The binder covers a stretch of mostly β-strand surface on a group-specific protein from Bacillales, where aromatic side chains lie among histidines and glutamates. It is a 67-residue minibinder that meets this surface with its second and third helices.

Target: MKNNIALQLPVYTNTHDAFPIPIGDKYDYWLPLAEGFLSKANAIEVHCWNEEKEISEELVTLHKEAFQVEKEENLTIFKGSKTTAITEYLLNDFASENGRFKWFTVNFLMDEETLFHSGHWATELFMPNLSDEEIEFIKSVIPEGTNLHIY

Starting binder: MKKKVKEIAKELYEEATEENPDIDLDDITFEIIKEFEKRVKDEDNEFELVPKFSEDLQILIREEERR

Predicted structure:
Amino acid sequence: MKNNIALQLPVYTNTHDAFPIPIGDKYDYWLPLAEGFLSKANAIEVHCWNEEKEISEELVTLHKEAFQVEKEENLTIFKGSKTTAITEYLLNDFASENGRFKWFTVNFLMDEETLFHSGHWATELFMPNLSDEEIEFIKSVIPEGTNLHIY
Amino acid sequence: MKKKVKEIAKELYEEATEENPDIDLDDITFEIIKEFEKRVKDEDNEFELVPKFSEDLQILIREEERR
Repeated sequence: MKNNIALQLPVYTNTHDAFPIPIGDKYDYWLPLAEGFLSKANAIEVHCWNEEKEISEELVTLHKEAFQVEKEENLTIFKGSKTTAITEYLLNDFASENGRFKWFTVNFLMDEETLFHSGHWATELFMPNLSDEEIEFIKSVIPEGTNLHIY
Repeated sequence: MKKKVKEIAKELYEEATEENPDIDLDDITFEIIKEFEKRVKDEDNEFELVPKFSEDLQILIREEERR
């Protein structure tokens, strides 16, 4: 039996552009969650809004050879194998100069199966097929007030 | 089923905003996602559908806010 988890962090929005910001203005949950699932992955997928040009240009500039790039109506999608450079980037360079999370969507995959989905700039998280131990770990690192649903 | 995900996101978004036009979507998006989970509970690829629904819902919300 699989236990999948859906998480929604408590957020407020910047009134100018409706950008979701976690209560407390911190992403302390990112590294502990992302590191564990990324260690199991062999592939990465990043989705950026087309108007967030600084973010997508950063991905192209730093990791051009690592990603296949697919441009859609609203999003640019970067897909590639996990490398040490991409790992360090995703785990350590997730915040832009204004303190906001950089990526609209981040997926960690193993053999084309998603192990970890971070959506809506790391404020909506999804992880599949979790053990009771993994669920307890997740609960220990997410902010107070996070909505949690097991499905 | 993946084509239906975008259609269902639009349907649920329109239902939520018509019922309560003053609603803060940040407050109810998780409930909308949970309703989608019920609709796909027995699907073989249940996990993959839910994050996709969430992403499609957030794209739709952002498109509507730009009008």

Every structure and every change in binding here is computed, not measured. Each mutant is made from the incumbent, the best design so far, and compared with it. Edits always refer to the binder.

## Mutant 1

Problem: Does F30L, in helix 2, give the target a stronger partner than the incumbent?

Solution: No, a weaker one is predicted. The phenylalanine lies against target A6, L7, Q8, N147, L148 and H149, while leucine reaches only N147. Binder T29 also loses its hydrogen bond to target Q8. This patch seems to need a broad side chain.

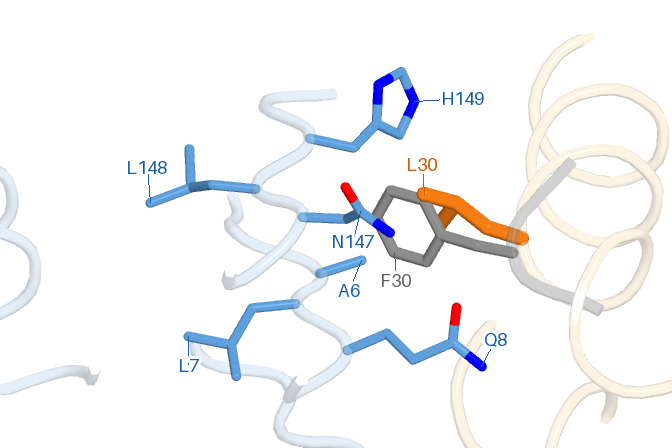
F30L with target A6, L7, Q8 and N147–H149, showing the old side chain in gray, the new in orange and the target's residues in blue. Each close-up shows one of several predicted models, with close polar atoms joined by dashes; the discussion ignores those that don't recur across predictions.

## Mutant 2

Problem: Is R62I, in helix 3, positive, negative or null for affinity?

Solution: Strongly negative, the prediction says. Arginine rests against target W49 and W121, whereas the mutant cannot be placed reliably on the target. A short, branched isoleucine may lack the reach to cover those tryptophans.

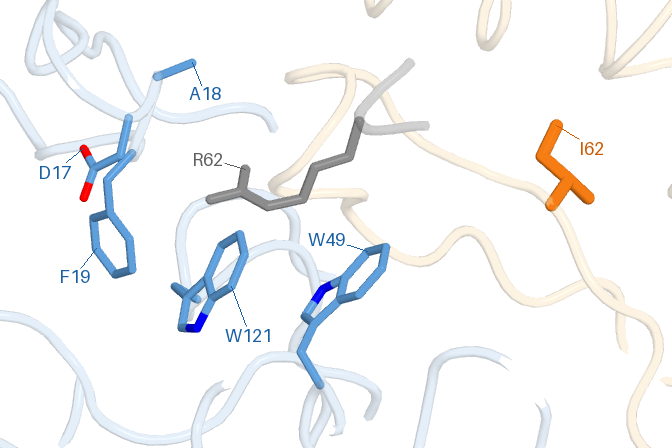
R62I laid onto the earlier design's pose, with target A18, W49 and W121.

## Mutant 3

Problem: After E63T, in helix 3, does the binder attach better?

Solution: No, it is predicted to attach about as before. Glutamate hydrogen-bonds to target N74 but sits near the like charge of target E73. Threonine only grazes N74, so losing the bond and relieving the repulsion may cancel out.

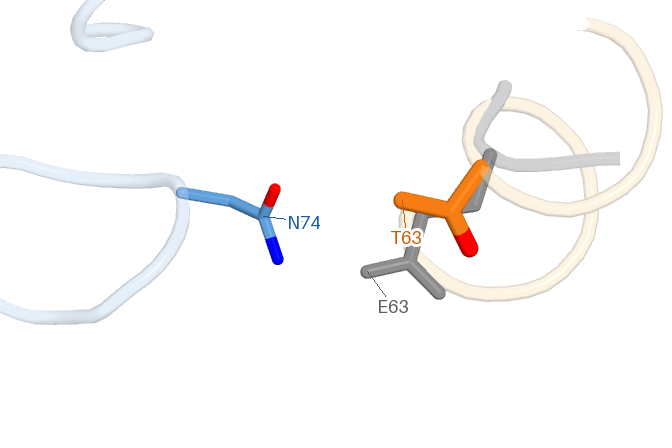
E63T beside target N74.

## Mutant 4

Problem: Is E48K with S54Y, both in helix 3, an improvement?

Solution: No, the model makes it a step backward. Lysine trades hydrogen bonds to target T114 for a salt bridge with target E113. Tyrosine gives up serine's bond to target E124, bonds to Q8 and packs against H117, E124 and F126. Binder F30 loses part of its patch, perhaps through crowding, but neither edit can be blamed alone.

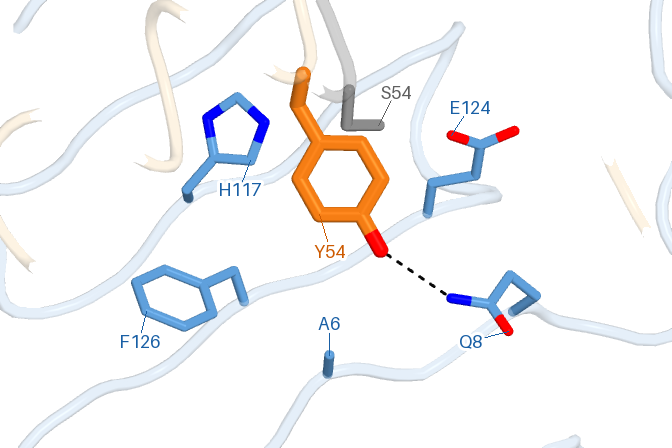
S54Y with target Q8, H117, E124 and F126.

## Mutant 5

Problem: In what direction, if any, does E63W move binding?

Solution: Sharply downward, by prediction. Glutamate's bond to target N74 gives way to a complex too uncertain to interpret. Since threonine is tolerated here, tryptophan's bulk is a likelier cause than the missing bond.

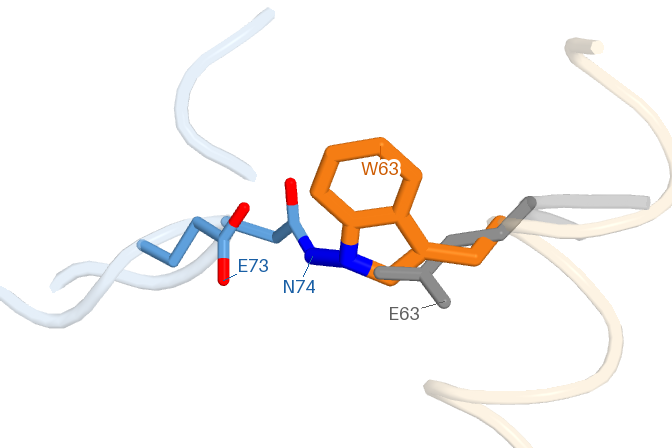
E63W beside target E73 and N74.

## Mutant 6

Problem: With I59V, in helix 3, mutant and incumbent bind about equally. True or false?

Solution: True, as modelled. Valine keeps isoleucine's contacts with target W49 and F104 and loses only L75, which appears dispensable.

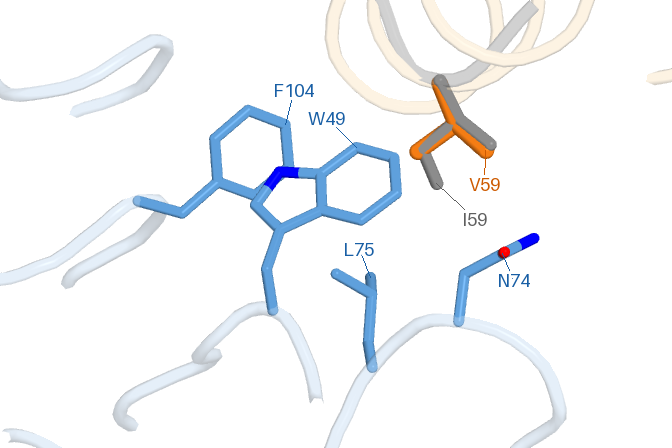
I59V with target W49, L75 and F104.

## Mutant 7

Problem: Does Q58R, in helix 3, make a stronger partner?

Solution: Yes, a stronger one is predicted, and it becomes the incumbent. Both side chains pack against target F104 and H120, but arginine replaces hydrogen bonds to H120 and E124 with a salt bridge to E124. That charge pairing plausibly drives the gain. Elsewhere, some packing is lost, while salt bridges form from binder E46 to target K2 and binder R62 to target E51.

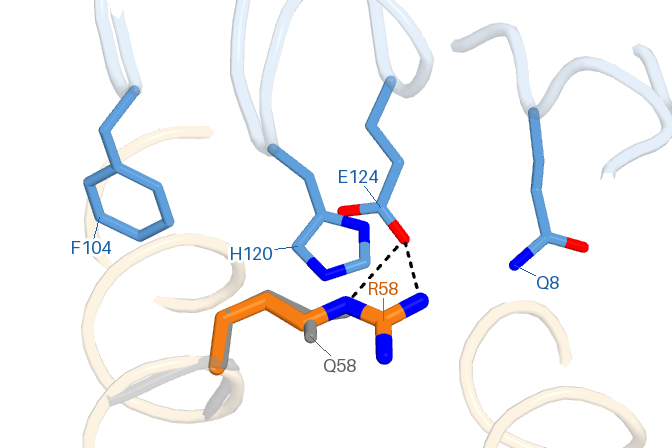
Q58R with target F104, H120 and E124.

## Mutant 8

Problem: How does F30L rate for affinity now that R58 is present: positive, negative or null?

Solution: Negative, most likely. Leucine holds target N147 and H149 but abandons the strand carrying A6 to Q8. A new backbone hydrogen bond from binder D26 to target Q8 apparently cannot make up for the ring.

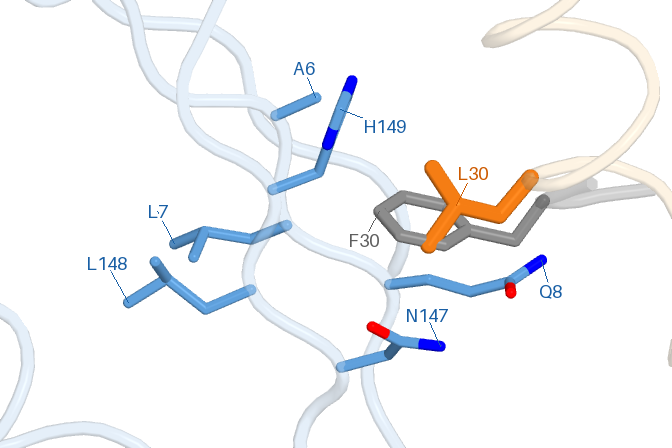
F30L with target A6, L7, Q8 and N147–H149.

## Mutant 9

Problem: Does the binder attach better after R62Y?

Solution: No, the computed binding is about as before. Tyrosine keeps arginine's contact with target W49, adds N74, and replaces the salt bridge to target E51 with a hydrogen bond. A long aromatic with a polar tip seems a fair substitute. R62 stays.

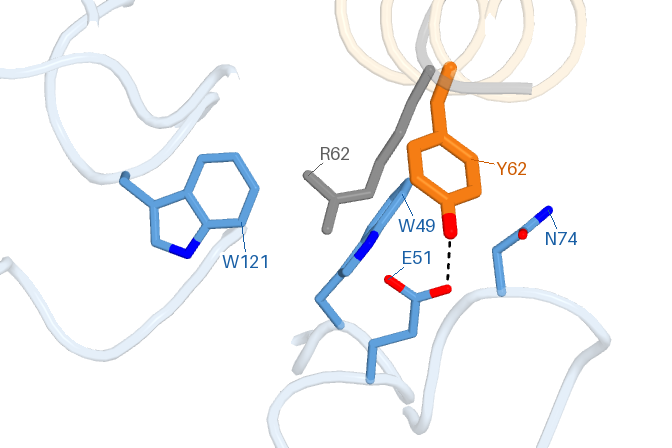
R62Y with target W49, E51, N74 and W121.

## Mutant 10

Problem: Is E37I, in helix 2, with S54A an improvement?

Solution: No, it is predicted to be on par. Isoleucine still meets target Y151 and alanine still meets target F126, but the hydrogen bonds to target H149 and E124 go. Neither bond looks essential, though new packing of binder I33 against target F126 may compensate.

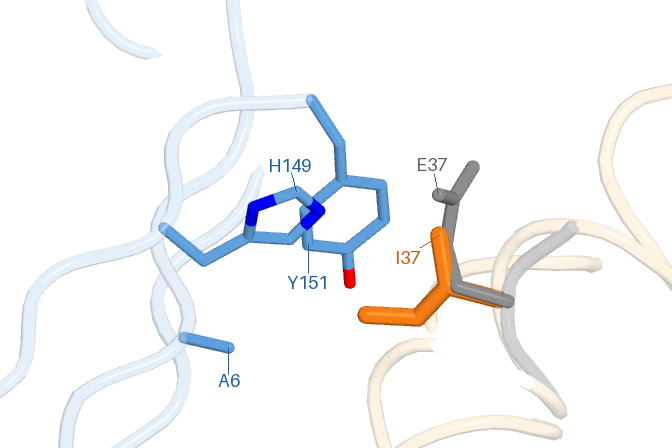
E37I with target A6, H149 and Y151.

## Mutant 11

Problem: Which way, if any, does E37I alone move binding?

Solution: It stays put in the prediction. Contact with target Y151 survives and the bond to H149 goes, while binder I33 again gains target F126. Either a polar or a nonpolar side chain seems to serve at 37.

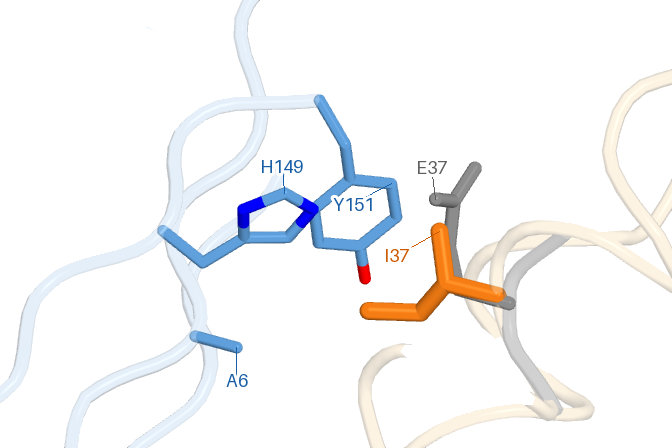
E37I alone, with target A6, H149 and Y151.

## Mutant 12

Problem: With E55T and R66E, both in helix 3, binding stays about equal. True or false?

Solution: True, according to the model. Threonine loses glutamate's hydrogen bonds to target H47 and T105, and position 66 swaps a salt bridge with target E51 for a like-charge approach. Binder E48 also lets go of target T114. The contacts do not explain why these losses are tolerated.

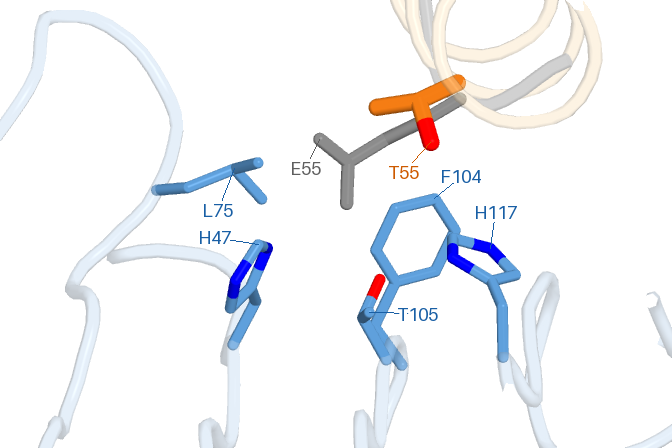
E55T with target H47, L75, F104, T105 and H117.

## Mutant 13

Problem: Do P51V and R62Y, both in helix 3, make a stronger partner?

Solution: Yes, the pair is predicted to bind more strongly, and this mutant becomes the incumbent. Valine meets target H117 and F126 just as proline does. Tyrosine packs against target W49, E51 and W121, with a hydrogen bond to E51 replacing arginine's salt bridge. R62Y alone is neutral, so the gain seems to need valine, by itself or through the pairing. Removing proline may let the helix settle better.

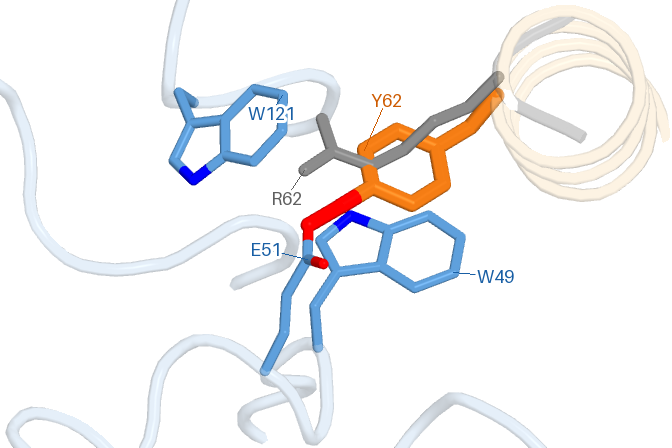
R62Y with target W49, E51 and W121.

## Mutant 14

Problem: Is E37I with K38E, both in helix 2, positive, negative or null for affinity?

Solution: Null, most likely. Isoleucine once more keeps target Y151 and drops the bond to H149. Position 38 has no lasting contact with the target in either form, which may be why reversing its charge passes unnoticed.

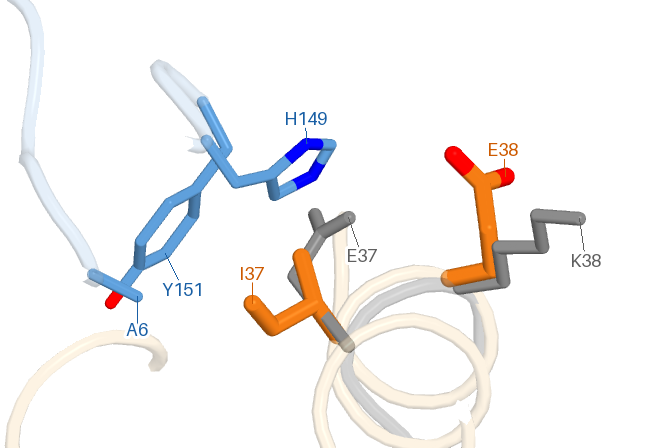
E37I and K38E with target A6, H149 and Y151.

## Mutant 15

Problem: Does the binder attach better after E55T alone?

Solution: No, it is expected to attach less well. Threonine forfeits the bonds to target H47 and T105 and merely brushes H117, while binder I59 loses target F104. Glutamate's reach seems useful here, although the neutral result alongside R66E suggests that its value depends on the surrounding sequence.

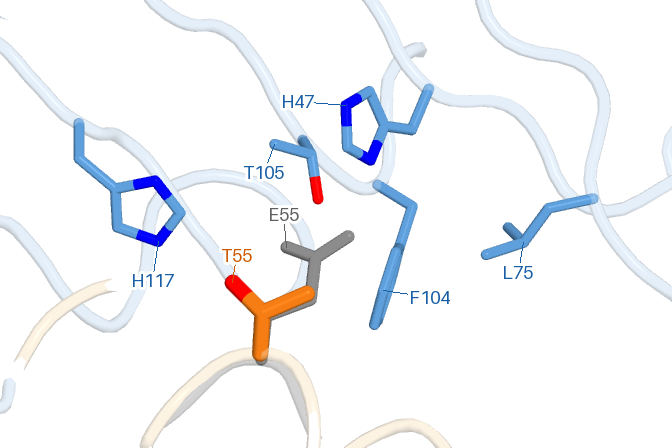
E55T with target H47, L75, F104, T105 and H117.

## Mutant 16

Problem: Is E48L with E63D an improvement?

Solution: No, it is a predicted step backward. Leucine cannot make glutamate's hydrogen bonds to target T114 and its backbone, whereas aspartate keeps the bond to target N74. That casts suspicion on E48L, but the edits are not separated, and packing by binder I59 and Y62 also thins.

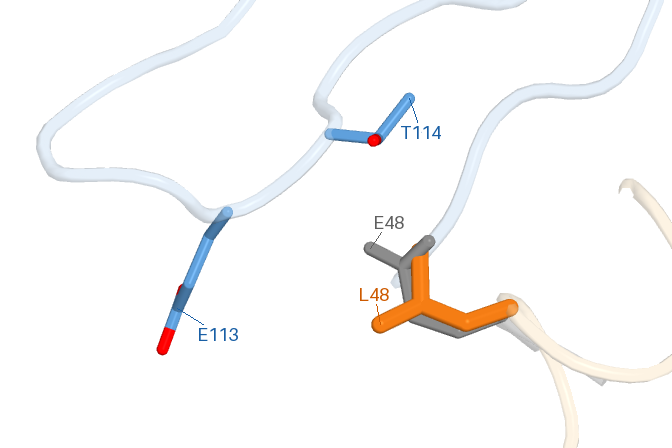
E48L beside target E113 and T114.

## Mutant 17

Problem: In what direction, if any, does R58E move binding?

Solution: Downward, in the calculation. Glutamate still packs against target F104 and H120, and even hydrogen-bonds to H120, but it faces target E124 with a like charge where arginine forms a salt bridge. Together with Q58R, this suggests that charge is what counts here.

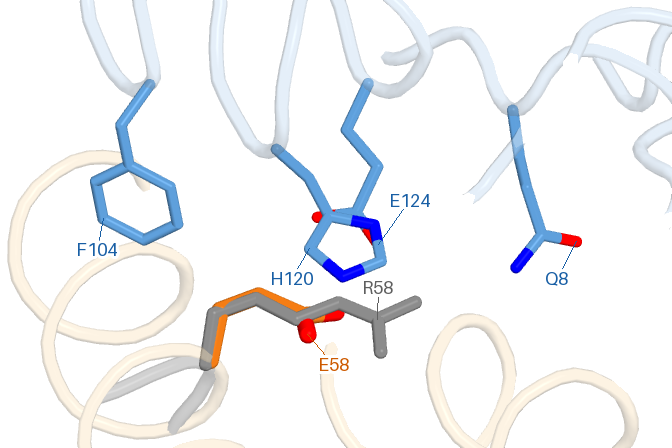
R58E with target F104, H120 and E124.

## Mutant 18

Problem: With D26Q, in helix 2, mutant and incumbent bind about equally. True or false?

Solution: False; the mutant is predicted to bind worse. Aspartate only skims target Q8 and H120, while glutamine packs against target V11 and bonds to Q8 through its own backbone. These added contacts leave the decline unexplained.

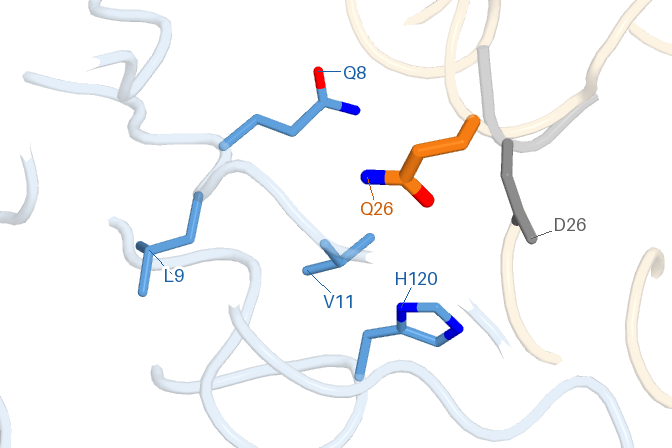
D26Q with target Q8, V11 and H120.

## What the target wants

The best design is mutant 13, which carries P51V, Q58R and R62Y and is predicted to bind far better than the starting binder, with a confidently modelled interface.

Final binder: MKKKVKEIAKELYEEATEENPDIDLDDITFEIIKEFEKRVKDEDNEFELVVKFSEDLRILIYEEERR

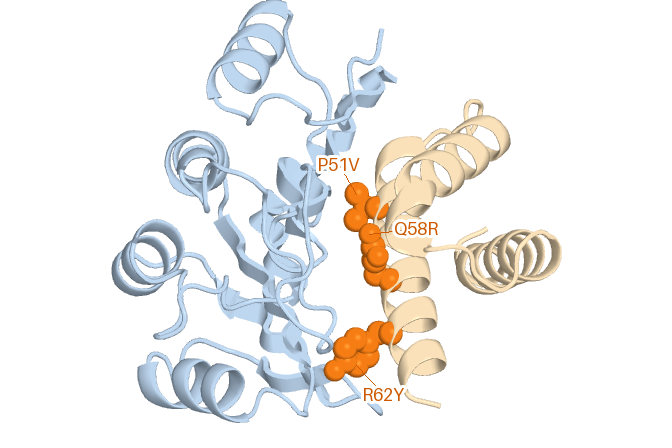
The final complex, with the target in pale blue, the binder in pale orange and side chains that differ from the start as orange spheres.

The predictions favor a broad aromatic at binder position 30, spanning the target strands around A6 and H149, and a positive side chain at 58, facing target E124. At 62 they favor a long or aromatic side chain with a polar tip, reaching target W49 and E51; tyrosine does best when paired with valine at binder position 51. Binder F47 and V50, never varied, add packing around target F126.

They also lean toward keeping binder D26, E55 and, less certainly, E48. There is room for isoleucine at 37, valine at 59 and threonine at 63. They disfavor leucine at 30, a negative charge at 58 and, most strongly, isoleucine at 62 or tryptophan at 63.